# Editing a minibinder against a DUF2004 domain-containing protein

The target was a DUF2004 domain-containing protein from Enterobacterales.

Target sequence: MKFSYRITKYKKYDPFGNLCSSDDEWTSFFDIGQKVSKSEYEMVEKEYVDFVINACNLFSAVGLCIKELEVNVDFFKYKNNDVVRGGDLEEVIRSILREDVWCKLVSDSFEFHFGYDFYMYFIFDAKNDDLIHEIRTSLTVQSYKSPYE

Starting binder sequence: MDEVERLLDKLAAAVGKPVSRLREAREQYARFKRLVNRDAADQEEALRALRRVARIISSVGQRHIGKLSPELRREVEEIIREIYREIKRRRAAQ

A model of the two together, with the target as the first chain:
């Protein structure tokens, strides 16, 4: 059975219960030094990395396969269809969040999709969605269909 | 003016101030239209541009959802699905 979640750093709701961001909210790597400190940015970025790594541990996935890779910089160490793990996986996630690249990260039973502005999507196949509660995070986790598939 | 351009205009109006992401979306959509019916290398670049348009529309729509009417929210979701169907169709034809 397929389950789909959106994972974000955003925590503010409007009166109708919609998760949204205010105009003062930082949304990208490029806001460092203007709307967010480097230290706070990197702490939040690590929360995204940790979520993905914890999902890998929960599903016993050693690494994730890079799919649909777009490279926006002069050099990127990895290629489409590479399997990345550990520190290499962290580097790829940070590169996606910094908009240096865009890709999906895919395993047999789950995958991550990424939008701009720190929208991450977790799609997994399981008997039920109880597993989502086993991933400890301070990020906002909501049932949400990935716009990318 | 086509459906994507009309949606970008509606998003700009609903947000009510300049959004650099929406300007980027207009540039990427223009790039898509310029390249999509040229050679195979140009088509891949065009499809990358169209994917960026979808990512921008998605993030802007989610960030500012409280400023969007229910109808505009549905238009955002529909245009993203149409973009991905277009990308899938063109890749299958390659």
């Amino acid at each position: 059975m397929k389950f789909s979640y959106r994972i974000t750093k955003y925590k503010k709701y409007d009166p109708f219960g919609n998760l949204c961001s205010s105009d003062d909210e930082w949304t990208s790597f490029f806001d460092i030094g203007q709307k967010v400190s480097k230290s706070e940015y990197e702490m939040v970025e690590k929360e995204y990395v940790d979520f993905v790594i914890n999902a890998c541990n929960l599903f016993s996935a050693v690494g994730l396969c890079i799919k649909e890779l777009e490279v926006n910089v002069d050099f990127f160490k990895y290629k489409n269809n590479d399997v990345v793990r550990g520190g290499d996986l962290e580097e790829v996630i940070r590169s996606i969040l910094r908009e240096d690249v865009w890709c999906k990260l895919v395993s047999d039973s789950f995958e991550f999709h990424f939008g701009y502005d720190f929208y991450m999507y977790f799609i997994f196949d399981a008997k039920n969605d109880d597993l989502i509660h086993e991933i400890r995070t301070s990020l906002t986790v909501q049932s949400y269909k990935s716009p990318y598939e | 003016m086509d459906e994507v351009e009309r949606l970008l205009d509606k998003l700009a109006a609903a947000v009510g101030k300049p959004v650099s992401r929406l300007r980027e979306a207009r540039e990427q959509y223009a790039r898509f239209k310029r390249l999509v019916n040229r050679d195979a290398a140009d088509q891949e670049e065009a499809l990358r541009a169209l994917r960026r348009v979808a990512r921008i529309i998605s993030s802007v729509g989610q960030r500012h959802i409280g400023k969007l009417s229910p109808e505009l929210r549905r238009e955002v979701e529909e245009i993203i699905r149409e973009i991905y169907r277009e990308i899938k169709r063109r890749r299958a034809a390659q």

All structures and changes in binding were computed predictions, not measurements.

## Trial 1: Arg63 to Tyr

Binder Arg63, in helix 3, formed a salt bridge with target Asp117, hydrogen-bonded to Ser21 and Tyr119, and lay against Thr27. When Tyr replaced it, predicted binding went down sharply.

The ring met target Tyr10, Ser21 and Trp26 and hydrogen-bonded to nearby backbone, but the salt bridge was gone. A rigid, neutral ring probably suited these acidic loops less than a flexible, positive chain.

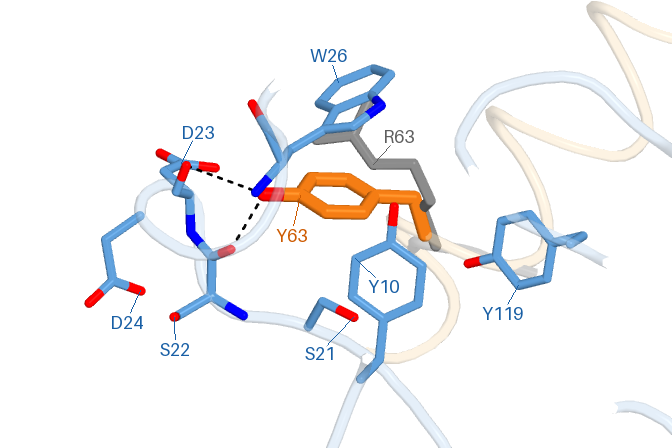
Arg63 to Tyr, with the old side chain gray, the new one orange, and target residues including Tyr10, Ser21 and Trp26 blue. Each close-up shows one of several predicted models, with close polar atoms joined by dashes; only those that persist from model to model count as bonds in the text.

## Trial 2: Arg63 to Trp

The same arginine, beside target Ser21 and Asp117, was changed to Trp. This binder was predicted to underperform the working design, still the starting sequence, by a wide margin.

Trp touched target Tyr10, Ser21, Glu25 and Thr27 but kept none of the arginine's polar bonds. Aromatic bulk again seemed a poor substitute.

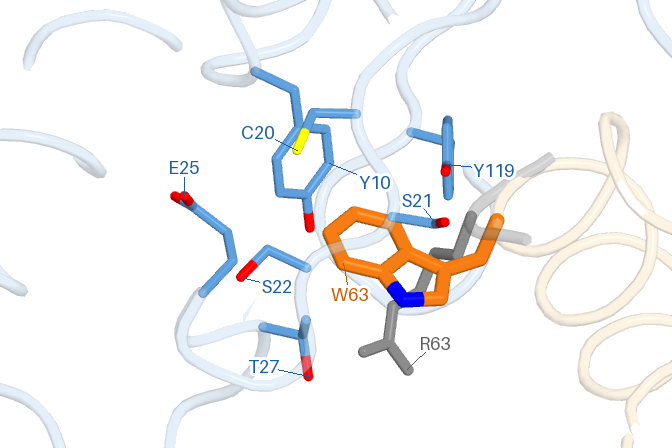
Arg63 to Trp, near target Tyr10, Ser21, Glu25 and Thr27.

## Trial 3: His64 to Tyr

Binder His64, in helix 3, only grazed target Asp23. With Tyr in its place, predicted binding was preserved, and the edit was not kept.

Tyr likewise only brushed Asp23. Although binder Arg52 and Ser59 lost some contacts, position 64 itself appeared too peripheral to matter much.

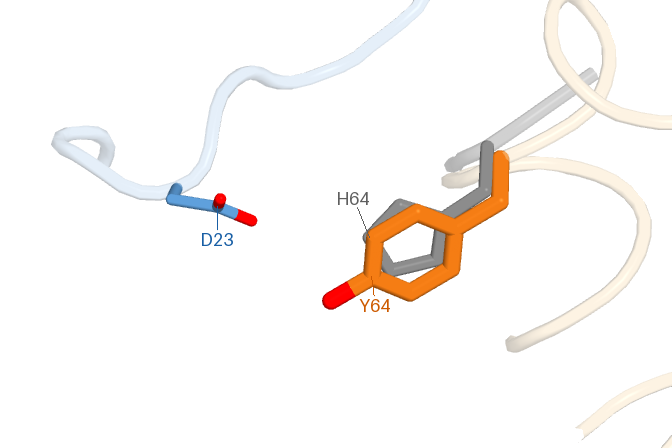
His64 to Tyr, near target Asp23.

## Trial 4: Gln62 to Met

Binder Gln62, in helix 3, hydrogen-bonded to target Arg6 and Tyr121 and rested against Tyr119 and Tyr144. When Met was substituted, computed binding fell steeply.

Met touched target Arg6 and Tyr119 without hydrogen bonds, and binder Arg63 lost its salt bridge. A nonpolar side chain may have been a poor fit for these polar strand residues.

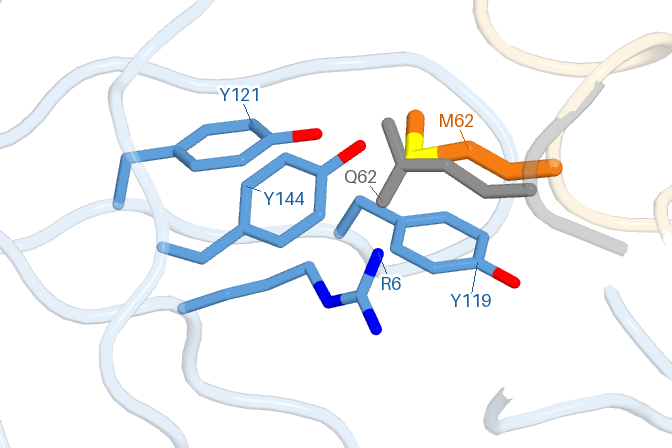
Gln62 to Met, with target Arg6, Tyr119, Tyr121 and Tyr144.

## Trial 5: Ile56 to Trp

Binder Ile56, in helix 3, sat against target Tyr116. The binder carrying Trp here underperformed the working design in predicted binding.

Trp found no lasting contact, the pose shifted, and binder Arg21 lost its hold on target Glu99 and Tyr116. The large ring probably could not fit where the compact Ile had.

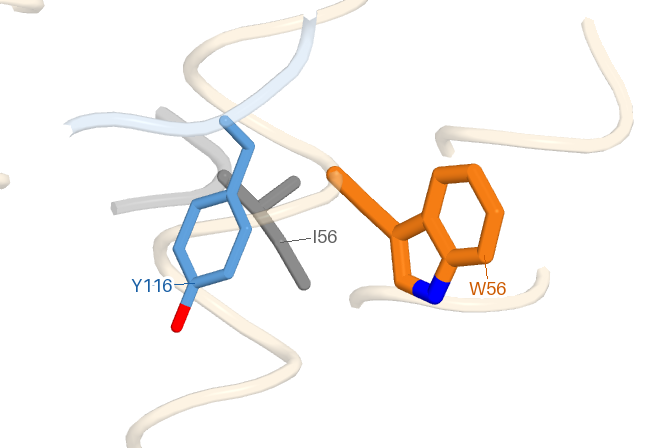
Ile56 to Trp, with target Tyr116.

## Trial 6: Arg51 to Tyr

Binder Arg51, in helix 3, lay along target Glu70 and formed a salt bridge with it. Under the change to Tyr, modelled binding was severely impaired.

Tyr had no stable partner, the pose moved, and binder Tyr84 left target Tyr148. The charge pair had likely helped anchor this part of the helix.

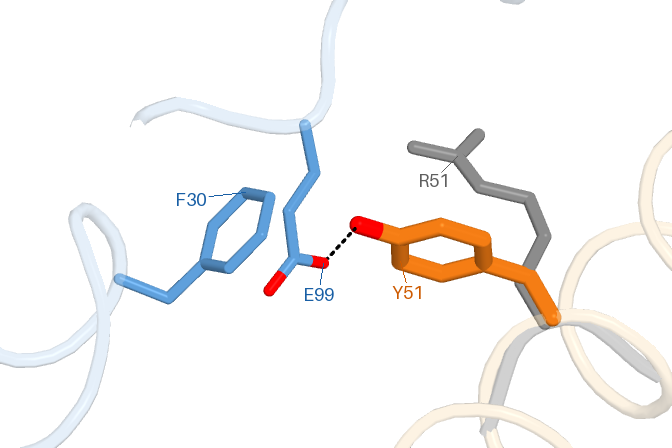
Arg51 to Tyr, with the old binder overlaid on the new pose and target Phe30 and Glu99 drawn.

## Trial 7: Gln62 to Tyr

Binder Gln62, the hydrogen-bond partner of target Arg6 and Tyr121, was changed to Tyr. Predicted binding stayed about flat, and the working design kept Gln.

Tyr leaned only on target Tyr119, but in a shifted pose binder Arg55 gained salt bridges to target Glu99 and Asp117. These may have offset the lost hydrogen bonds, a compensation not seen with Met.

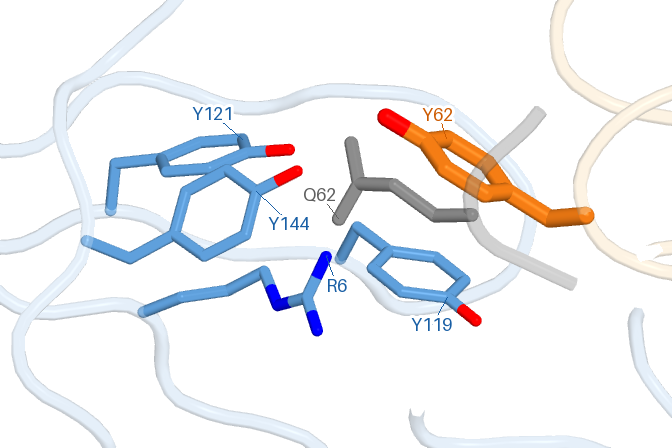
Gln62 to Tyr, with target Arg6, Tyr119, Tyr121 and Tyr144.

## Trial 8: Ile65 to Ala

Binder Ile65, in helix 3, rested against target Asn18. The Ala variant was predicted to bind less well than the working design.

Ala still reached Asn18, but binder Arg63 lost its salt bridge to target Asp117. The larger Ile perhaps steadied this end of the helix against the target's loop.

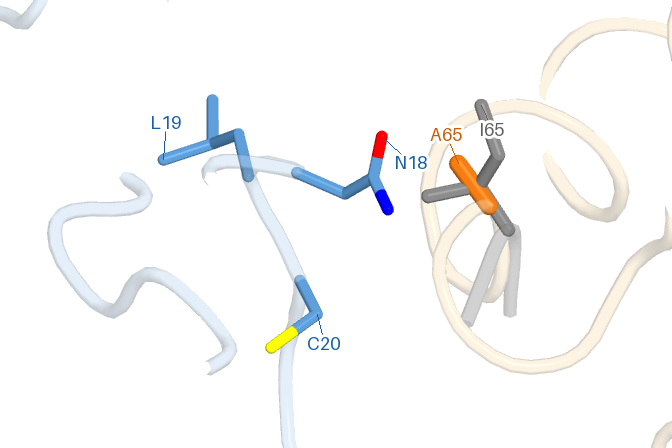
Ile65 to Ala, near target Asn18, Leu19 and Cys20.

## Trial 9: Arg21 to Glu

Binder Arg21, in helix 2, formed salt bridges with target Glu99 and Asp117 and touched Tyr116. With its charge reversed by Glu, computed binding was roughly preserved, and the edit was not adopted.

Glu made no persistent contact, and the binder took a different pose. The contacts did not explain the tie, which said little about Arg21's value in the original pose.

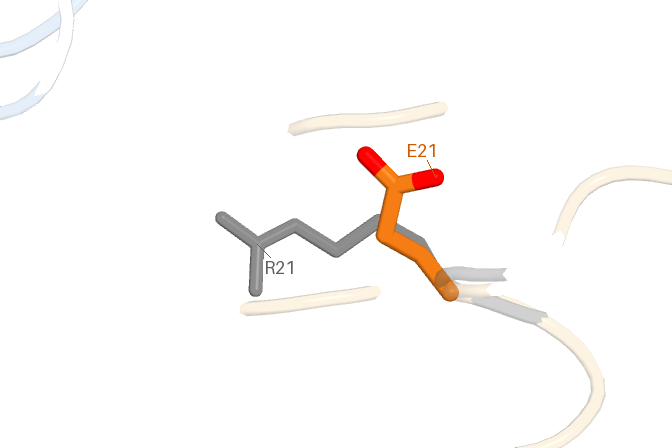
Arg21 to Glu, with the old binder overlaid on the new pose and no target residue near enough to draw.

## Trial 10: Lys17 to Ile

Binder Lys17, in a loop, formed a salt bridge with target Asp23. When Ile took its place, predicted binding went down.

Ile did not engage the target, and the pose shifted, separating binder Arg21 from target Glu99, Tyr116 and Asp117. A hydrophobic side chain presumably could not tether the loop to an aspartate.

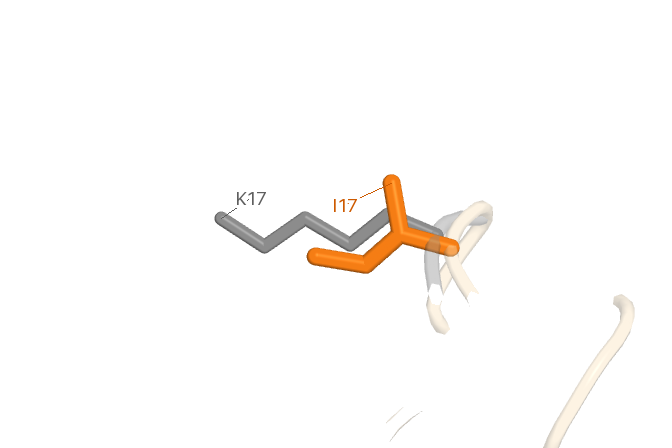
Lys17 to Ile, with the old binder overlaid on the new pose and no target residue near enough to draw.

## Trial 11: Ser59 to Phe

Binder Ser59, in helix 3, nestled among target Tyr116, Asp117 and Tyr119, hydrogen-bonding to the aspartate. The binder carrying Phe fell far short of the working design in modelled binding.

Phe touched Tyr116 and Asp117 without the hydrogen bond, and binder Arg63 lost its backbone bond to target Ser21. This tight site probably needed a small, polar residue.

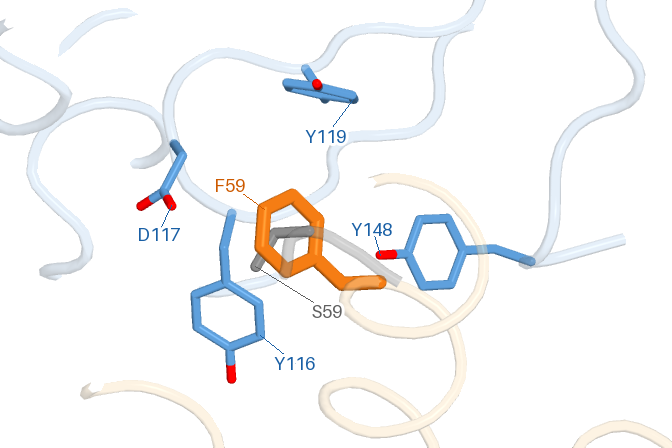
Ser59 to Phe, with target Tyr116, Asp117, Tyr119 and Tyr148.

## Trial 12: Lys17 to Arg

Binder Lys17, paired with target Asp23, was changed to Arg. Predicted binding was maintained, and Lys stayed in the working design.

Arg reproduced the salt bridge. Taken with the Ile result, this suggested that positive charge mattered more here than the exact side chain.

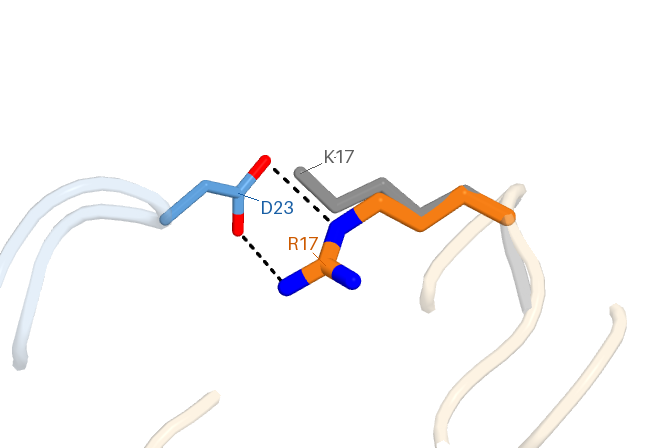
Lys17 to Arg, with target Asp23.

## Trial 13: Lys67 to Met

Binder Lys67, in helix 3, also formed a salt bridge with target Asp23. When Met was introduced, computed binding stayed about level, and the edit was set aside.

Met had no regular contact with the target. This bridge seemed dispensable, possibly because binder Lys17 still engaged the same aspartate.

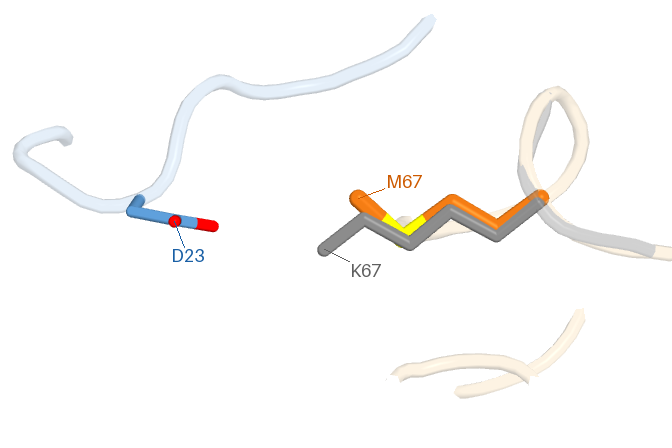
Lys67 to Met, with target Asp23.

## Trial 14: Tyr84 to Gly

Binder Tyr84, in helix 4, lay against target Tyr148. The binder carrying Gly was predicted to outperform the working design and took its place.

Gly made no lasting contact, but binder Arg91 gained a salt bridge to target Glu70 as binder Arg55 lost its own. Binder Arg63 also lost its bridge to target Asp117. Removing the ring may have let helix 4 settle with Arg91 in reach of Glu70, even though glycine usually destabilizes helices.

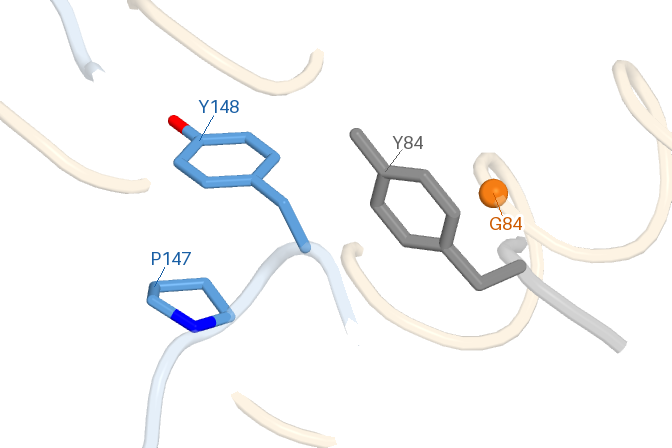
Tyr84 to Gly, near target Pro147 and Tyr148.

## Trial 15: Arg55 to Gln

In the new working design, binder Arg55 in helix 3 touched target Trp102, Tyr116 and Tyr148 but had no salt bridge. With Gln there, predicted binding was improved, and the edit was carried forward alongside Gly84.

Gln kept those aromatic neighbors, reached target Gly115, and hydrogen-bonded to Tyr148 and the backbone of Phe114 and Tyr116. A shorter, neutral amide that both donates and accepts hydrogen bonds likely suited this pocket better than an unpaired charge. That apparently outweighed a lost bridge between binder Arg51 and target Glu68.

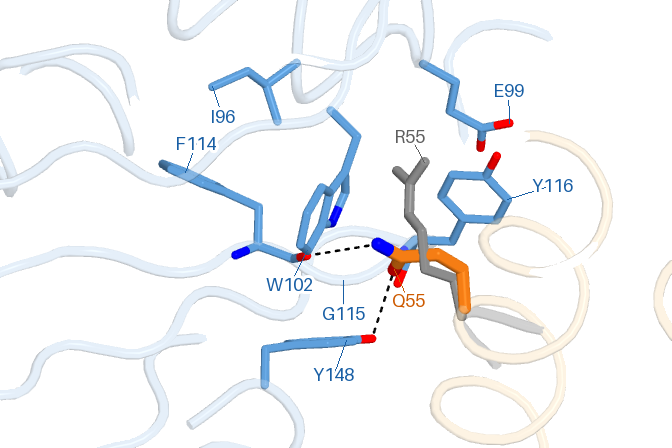
Arg55 to Gln, with target Trp102, Phe114, Gly115, Tyr116 and Tyr148.

## Trial 16: Arg91 to His

Binder Arg91, in helix 4, now held a salt bridge with target Glu70. When His replaced it, predicted binding dropped far below that of the working design.

His made no stable contact, probably being too short and mostly uncharged. This supported the idea that Gly84 had helped by bringing Arg91 into play.

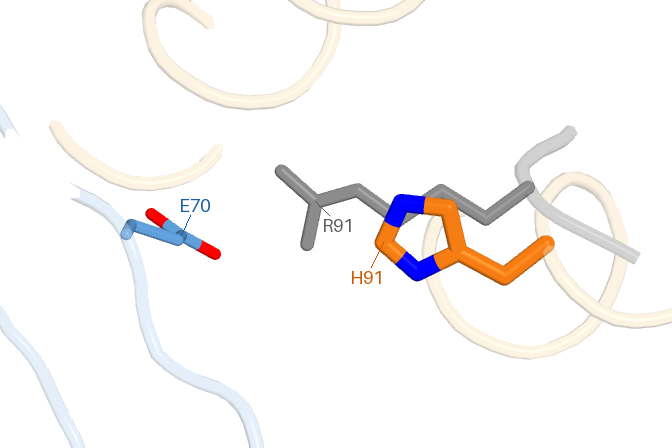
Arg91 to His, with target Glu70.

## Trial 17: Arg63 to Lys

Binder Arg63 still hydrogen-bonded to target Ser21 and Tyr119 and touched Thr27. The Lys variant roughly matched the working design in predicted binding and was not kept.

Lys hydrogen-bonded to target Ser21 and the backbone of Ser22, while binder helix 4 gained contacts near target Tyr148. A flexible, positive chain seemed sufficient, although the aromatic edits had been tried on an earlier design.

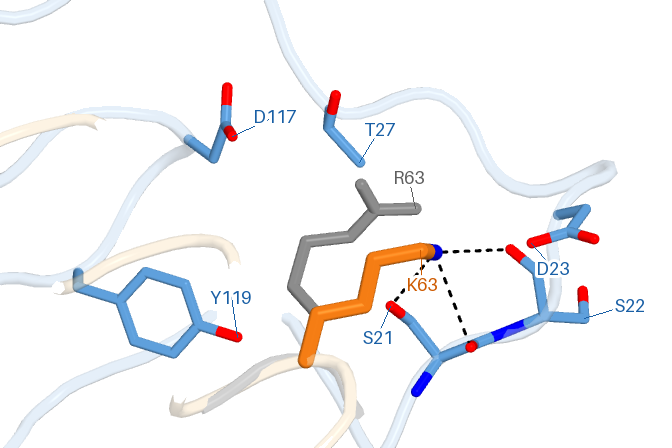
Arg63 to Lys, near target Ser21, Ser22, Thr27 and Tyr119.

## The final design

The best design by predicted binding combined Tyr84 to Gly with Arg55 to Gln, and its interface was modelled with confidence.

Final binder sequence: MDEVERLLDKLAAAVGKPVSRLREAREQYARFKRLVNRDAADQEEALRALRRVAQIISSVGQRHIGKLSPELRREVEEIIREIGREIKRRRAAQ

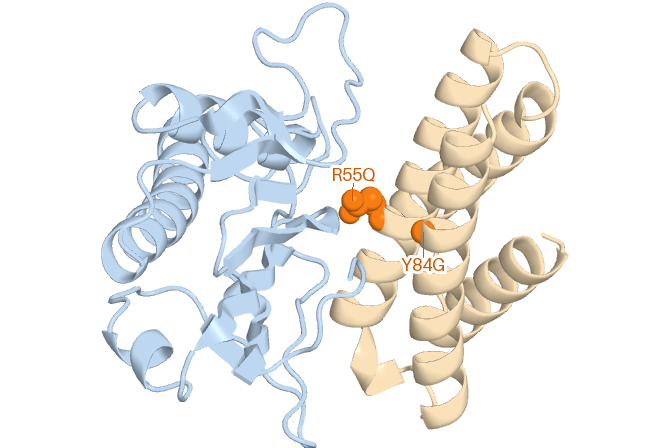
The final complex, with the target pale blue, the binder pale orange and the changed side chains as orange spheres.

## What this target wants from a binder

The predictions favored a closely fitted binder helix 3: Gln55 bonding to the backbone in the target's aromatic pocket, compact Ile56 against target Tyr116, and small, polar Ser59 beside target Asp117. Further along the binder, they favored Gln over Met at 62, with Tyr tolerated in a shifted pose, Arg or Lys at 63, and Ile over Ala at 65.

Around that core, they favored positive side chains facing acidic loops: binder Arg51 and Arg91 at target Glu70, and Lys or Arg at binder position 17 for target Asp23. Gly was preferred to Tyr at binder position 84, while 64 and 67 tolerated the edits tried. The changes to avoid, by these predictions, were aromatic rings at binder positions 51, 56, 59 and 63, and loss of positive charge at 17 or 91.